# A minibinder for a Methanosarcinaceae thioredoxin

The target, thioredoxin from unclassified Methanosarcinaceae: MSLELIDFSATWCGPCRMQKPILDELEKKYADKVNFRVVDIDELPDMARAFNIHAVPTLVVLVDGKEVSRFVGVSSKEKLETEIGKYL

The starting design, a 66-residue minibinder: GLIEDFKKEVVEMAKEVDSELELFIKFQEIFDRYRDNLTSEDDIVLLEDYYNPIYNYVLREVVLKQ

Predicted complex (target, then binder):
Amino acid sequence: MSLELIDFSATWCGPCRMQKPILDELEKKYADKVNFRVVDIDELPDMARAFNIHAVPTLVVLVDGKEVSRFVGVSSKEKLETEIGKYL
Amino acid sequence: GLIEDFKKEVVEMAKEVDSELELFIKFQEIFDRYRDNLTSEDDIVLLEDYYNPIYNYVLREVVLKQ
């Protein structure tokens, strides 16, 4: 079973800069259980299209490659920890 | 309509914030409230399509001009 969190982001995105330190904290805490990935929607537009990304940041939680939840906009550490915890 | 109402509310909020940090927090709170009240996927997608353009507009035209 794999657990992945994808951060869909862009260089022009102010809110993405606010999300980054939260994700850095989570990665330090959960790196051995959760795969963290950043996808720039301008560099990988086909991937952004495949996930129907309409805003950045958007965080997508995948279990065994299947999306189980998403968060559009800036999400708190607590909100993300609660969601990740469902699958640990 | 939906986008006009959302934009009007965030513009009014932005007149009262003093920093980009405060803008992020309050903008997201308003966005979440609008999204959580929608049941139509088309309306949710429409609102999401305007997240970044409206955030950038409000930062540039309201917050940074104060």
């Amino acid at each position: 079973m794999s657990l992945e969190l994808i951060d869909f982001s862009a260089t022009w995105c102010g809110p993405c800069r606010m999300q980054k330190p939260i994700l850095d904290e989570l990665e330090k805490k959960y790196a051995d259980k959760v795969n963290f990935r950043v996808v720039d929607i301008d560099e990988l537009p086909d991937m952004a299209r495949a996930f129907n990304i309409h805003a950045v940041p958007t965080l997508v939680v995948l279990v065994d490659g299947k999306e189980v939840s998403r968060f559009v906009g800036v999400s708190s550490k607590e909100k993300l920890e609660t969601e990740i915890g469902k699958y640990l | 309509g939906l986008i006009e109402d959302f934009k009007k509310e965030v513009v009014e909020m932005a007149k009262e914030v003093d920093s980009e940090l405060e803008l992020f927090i309050k903008f997201q709170e308003i966005f979440d409230r609008y999204r959580d009240n929608l049941t139509s996927e088309d309306d949710i997608v429409l609102l999401e399509d305007y997240y970044n353009p409206i955030y950038n507009y409000v930062l540039r035209e309201v917050v940074l001009k104060q």

The site comprised the target's helical residues G14, P15, M18 and K79, strand residue V72, and loop residues W12, C13, H54, A55, V56, G73 and V74. This largely nonpolar surface faced the binder's second and third helices. Every structure and outcome described here was computed, and nothing was measured.

## E to K at position 20, R to K at position 35

On the second helix, the binder's E20 grazed target G14 and R17, while its R35 lay near the similarly charged target K79. Predicted binding was weaker than for the starting design, which remained the current lead.

K20 had no steady contact, K35 brushed target V72, and binder D32 gained a salt bridge to target K79. Placing a positive charge near target R17 may have outweighed that gain.

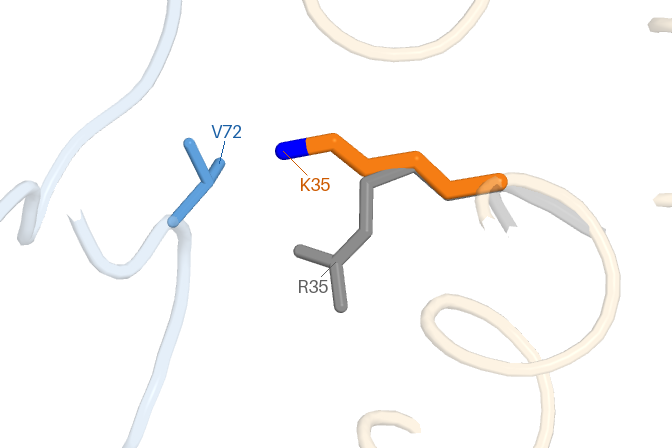
R to K at position 35 beside target V72, with the old side chain gray, the new one orange and target residues blue. Each close-up shows one of several predicted models, with close polar atoms joined by dashes; a bond that most other predictions lack is treated as absent in the text.

## V to Q at position 45, E to Y at position 48, N to L at position 56

Along the binder's third helix, V45 rested against target H54, E48 against V72, and N56 lightly against W12. The computed verdict was strongly unfavorable.

No reliable binding arrangement emerged. Added polarity at 45 or bulk at 48 could have disturbed the fit, but the swaps were not separated.

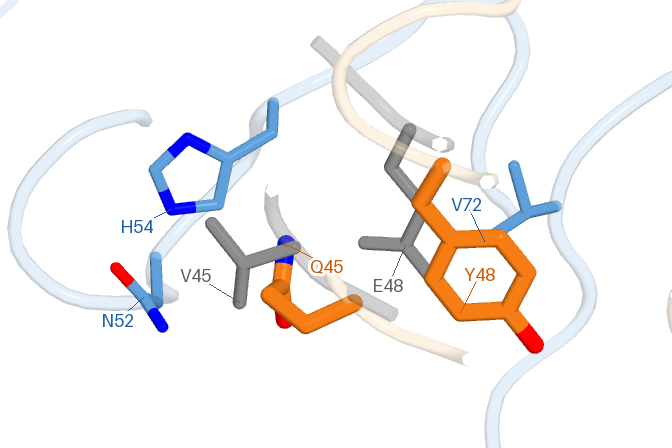
E to Y at position 48 and V to Q at position 45, with target N52, H54 and V72.

## L to E at position 21

The binder's L21, on the second helix, made only glancing contact with target M18. The variant was predicted to be a stronger binder and became the current lead.

E21 had no lasting target contact, and binder R35 no longer sat close to target K79. Relief of that repulsion may have helped, although the contacts did not show how the swap caused it.

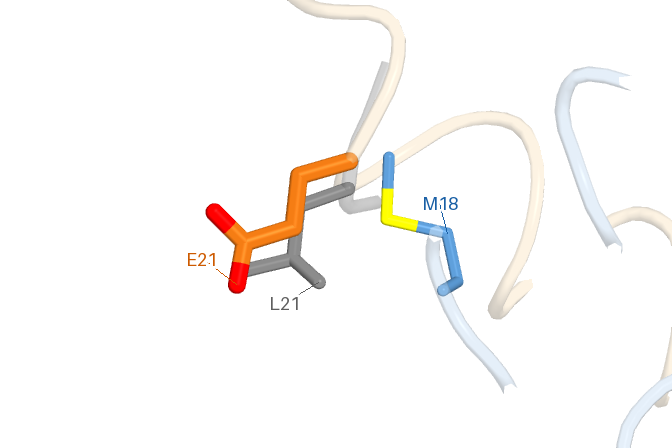
L to E at position 21, with target M18.

## Q to R at position 28

From the second helix, binder Q28 hydrogen-bonded to the backbone of target V72 and V74 and lay against G73 and V74. The modelled complex bound far less tightly than the current lead.

The binder had no dependable placement. Glutamine's amide can both donate and accept hydrogen bonds, whereas the longer, charged arginine side chain only donates, so it probably could not reproduce the pairing.

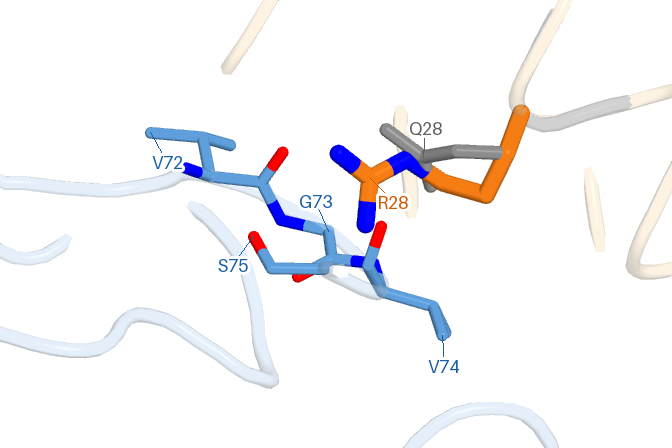
Q to R at position 28, overlaid on the earlier design's pose, with target V72, G73, V74 and S75.

## R to H at position 35, V to I at position 45

Binder R35 now just reached target V72, and binder V45 leaned on target H54. The predicted complex appeared more stable, and both swaps were carried forward.

H35 settled against target V72, while I45 kept the H54 contact. A mostly neutral ring and an extra nonpolar carbon may each have improved packing, but neither was tested alone.

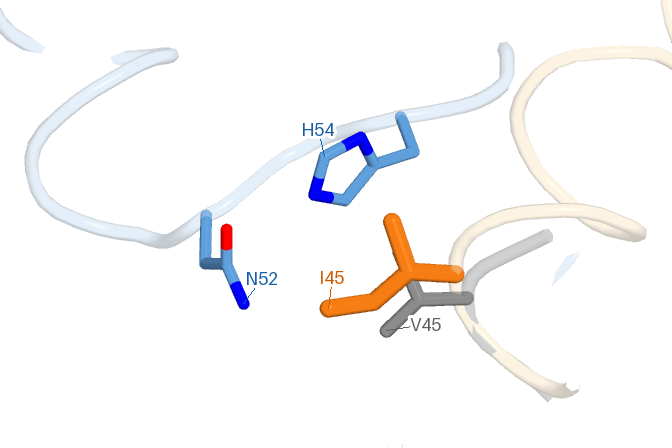
V to I at position 45, with target N52 and H54.

## Q to I at position 28, H to T at position 35

Binder Q28 held the backbone of target V72 and V74, and binder H35 touched V72. Predicted affinity fell sharply.

The model found no convincing pose. Isoleucine's side chain cannot form hydrogen bonds, a likely cause, although the shorter threonine may also have contributed.

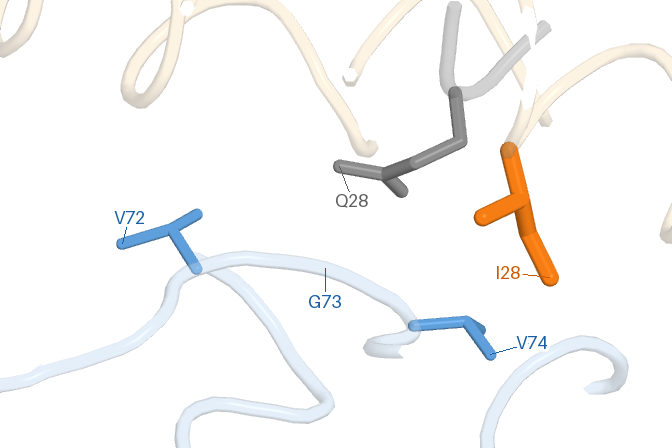
Q to I at position 28, with target V72, G73 and V74.

## F to V at position 24, E to D at position 48, Y to F at position 51

Binder F24 covered target M18 and V74, binder E48 met V72, and binder Y51 lay across P15, A55 and G73. Predicted binding strength seemed about level with the current lead, which was retained.

All those contacts survived. V24 also reached target P15, and binder E21 met target M18. The ring at 51 apparently sufficed without its hydroxyl in this combination.

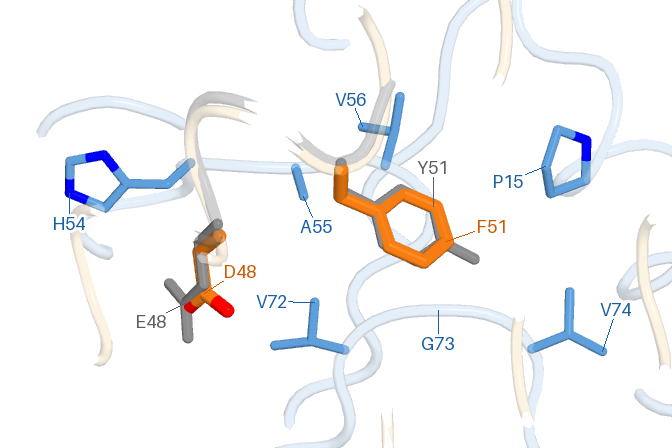
Y to F at position 51 and E to D at position 48, with target P15, H54, A55, V56, V72, G73 and V74.

## Q to I at position 28, F to A at position 31

Binder Q28 bonded to the target backbone, while F31, one helical turn along, pressed on target V72. The computed verdict was heavily unfavorable.

No trustworthy complex formed in the model. Losing both an amide and a large ring plausibly left the target's V72 region poorly held.

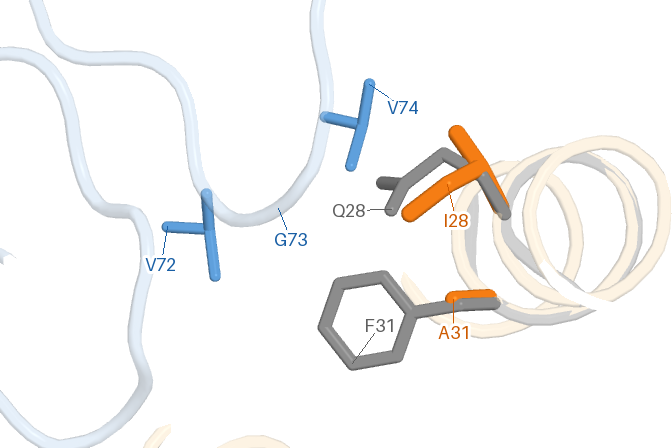
Q to I at position 28 and F to A at position 31, superimposed on the earlier design's pose, with target V72, G73 and V74.

## E to D at position 20, F to I at position 31, D to E at position 32

Binder E20 now rested on target M18, binder F31 on V72, and binder D32 skimmed V72 and K79. This design was predicted to be a much weaker binder.

Its placement was uncertain. Both acidic swaps preserved charge, making the lost ring at 31 the likelier cause, though not an isolated one.

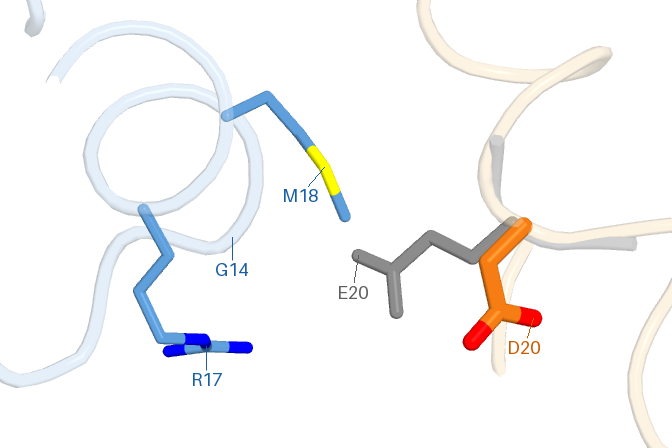
E to D at position 20, laid over the earlier design's pose, with target G14, R17 and M18.

## K to A at position 8, F to L at position 24, K to G at position 26

Binder K8, on the first helix, and K26, on the second, had no persistent target contacts; binder F24 touched target M18 and V74. The modelled complex bound more tightly, and this design became the current lead.

L24 kept both contacts and added target P15, while A8 and G26 stayed out of contact. Leucine may have fitted this nonpolar patch well. However, valine had reached the same residues without a net gain, and removing two lysines may also have mattered.

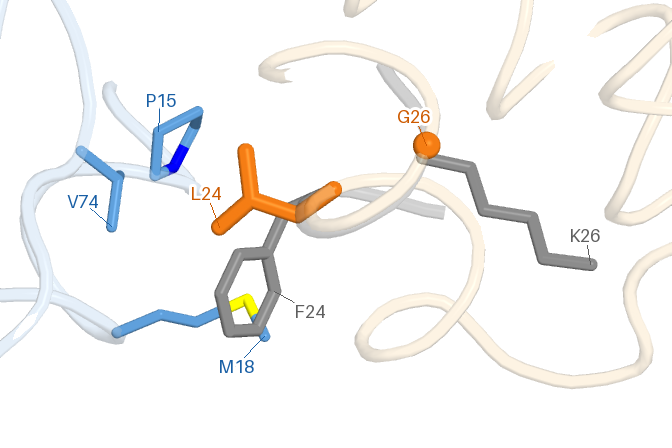
F to L at position 24 and K to G at position 26, with target P15, M18 and V74.

## Q to L at position 28, N to L at position 52, Y to L at position 55

Besides binder Q28's backbone bonds, binder N52 hydrogen-bonded to the backbone of target V56 and touched W12 and V56. Binder Y55 lay on target P15. The predicted complex appeared far less stable.

No well-defined pose remained. The leucines removed both side-chain amides that bonded to the target backbone, and nonpolar contact presumably could not compensate.

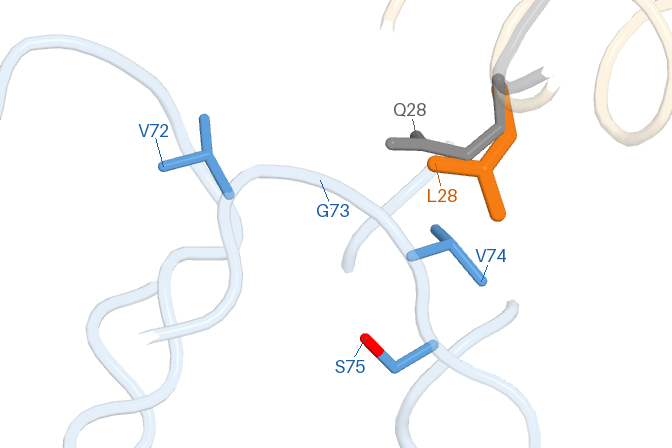
Q to L at position 28, placed on the earlier design's pose, with target V72, G73, V74 and S75.

## E to P at position 48

Binder E48 sat within the third helix, against target V72. Computed affinity decreased.

P48 still touched V72, but binder I45 lost target H54. Proline lacks the backbone hydrogen needed for helical bonding and probably distorted the neighboring turn.

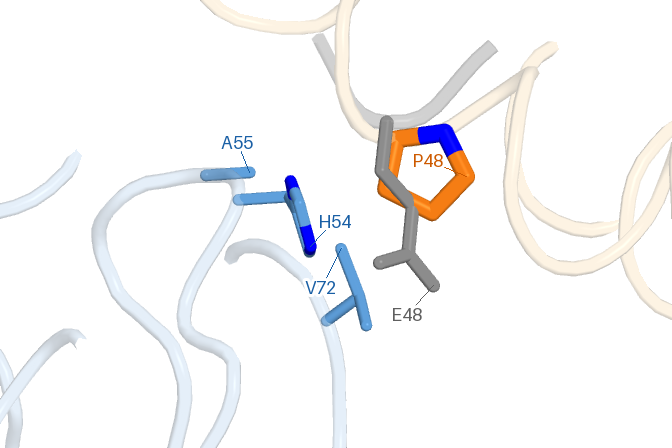
E to P at position 48, with target H54, A55 and V72.

## E to R at position 20, Q to M at position 28, E to A at position 48

Binder E20 touched target M18, binder Q28 bonded to V72 and V74, and binder E48 lay against V72. Predicted binding strength was far below that of the current lead.

R20 approached the positive target R17. M28 touched target V74 without the hydrogen bonds, and A48 only grazed target H54, A55 and V72. Binder N52 also lost its packing against target V56. Repulsion, missing bonds and thinner packing could all have contributed.

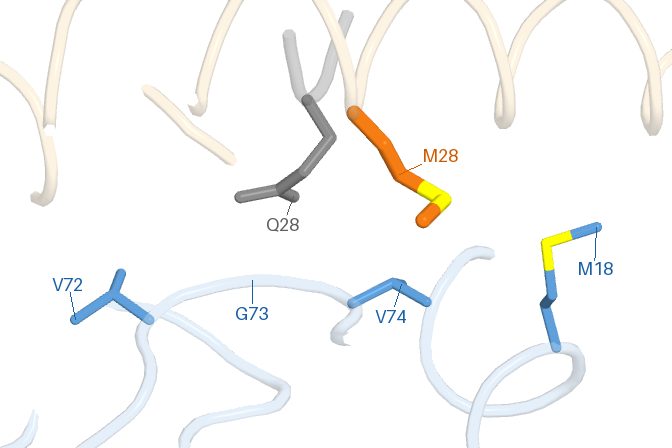
Q to M at position 28, with target M18, V72, G73 and V74.

## Y to E at position 55

On the third helix, binder Y55 rested on target P15. The computed verdict was unfavorable.

E55 still reached P15, but binder E20 lost target M18 and binder L24 lost target V74. Aromatic rings stack well against proline, and a charged replacement may have loosened the surrounding fit.

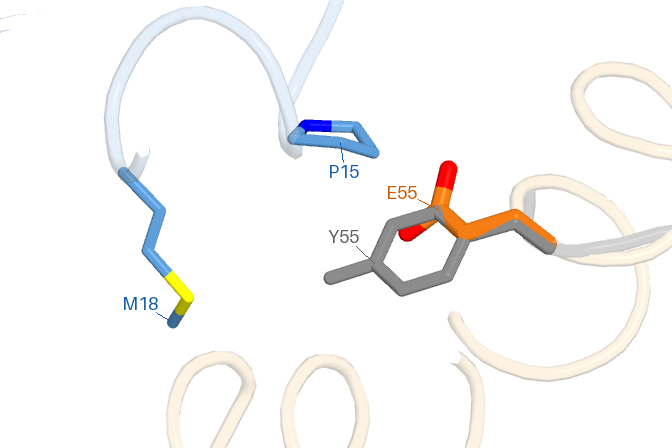
Y to E at position 55, with target P15 and M18.

## F to V at position 31, D to E at position 49

Binder F31 pressed on target V72, while binder D49 touched and hydrogen-bonded to target H54. The variant was predicted to be a far weaker binder.

V31 had no steady contact, and E49 touched H54 without the bond. Binder H35, whose contact with target V72 had faded, regained it, while binder E20 lost target M18. Valine was probably too short and glutamate too long, though their effects were not separated.

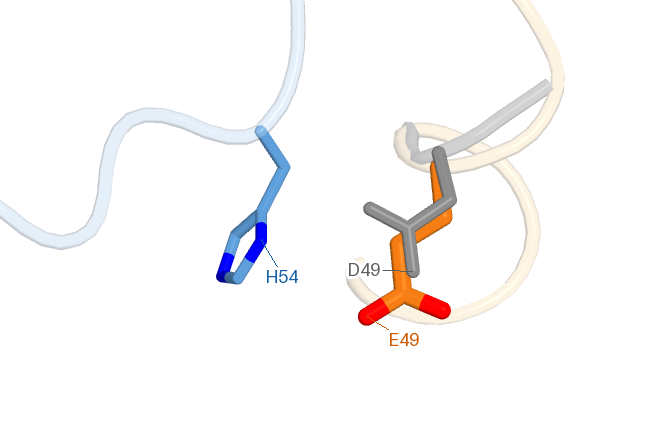
D to E at position 49, with target H54.

## I to L at position 45, E to Q at position 48

Binder I45 lay against target H54, and binder E48 against V72. The modelled complex bound about as tightly as the current lead, and the swaps were not kept.

Both contacts persisted, suggesting that 45 accepted either aliphatic shape and that 48 did not need a charge.

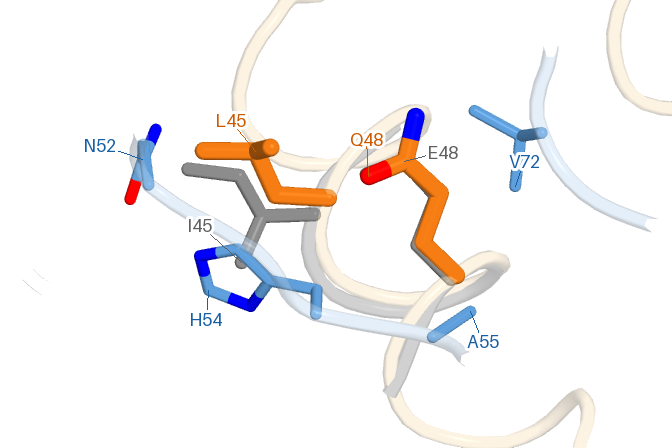
E to Q at position 48 and I to L at position 45, with target N52, H54, A55 and V72.

## What the target wants from a binder

The best design overall carried A8, E21, L24, G26, H35 and I45. It was predicted to bind far better than the starting design, with a confidently modelled interface.

Its sequence: GLIEDFKAEVVEMAKEVDSEEELLIGFQEIFDRYHDNLTSEDDIILLEDYYNPIYNYVLREVVLKQ

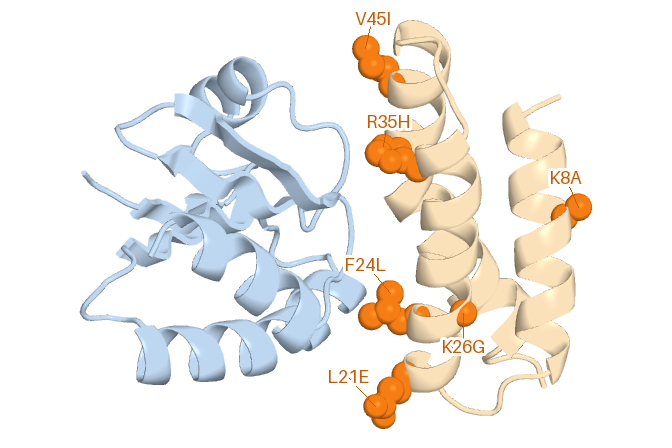
The final complex, with the target pale blue, the binder pale orange and side chains that differ from the start as orange spheres.

The predictions favored glutamine at binder position 28, bonded to the backbone of target V72 and V74. Every design replacing it fared far worse, although only arginine was tested alone. They also favored retaining binder N52 at the target V56 backbone and binder D49 at target H54, on evidence from combined swaps only.

Around these polar anchors, the models favored nonpolar packing: binder L24 on target P15, M18 and V74, F31 on V72, isoleucine or leucine at 45 on H54, an aromatic ring at 51 over A55 and G73, and Y55 on P15. Binder position 48 tolerated glutamate, aspartate or glutamine, and binder D32 formed a salt bridge with target K79 in the best design.

The predictions argued against proline at binder position 48 and glutamate at 55. Less directly, they disfavored smaller side chains at 31 and a positive charge at 20, near target R17.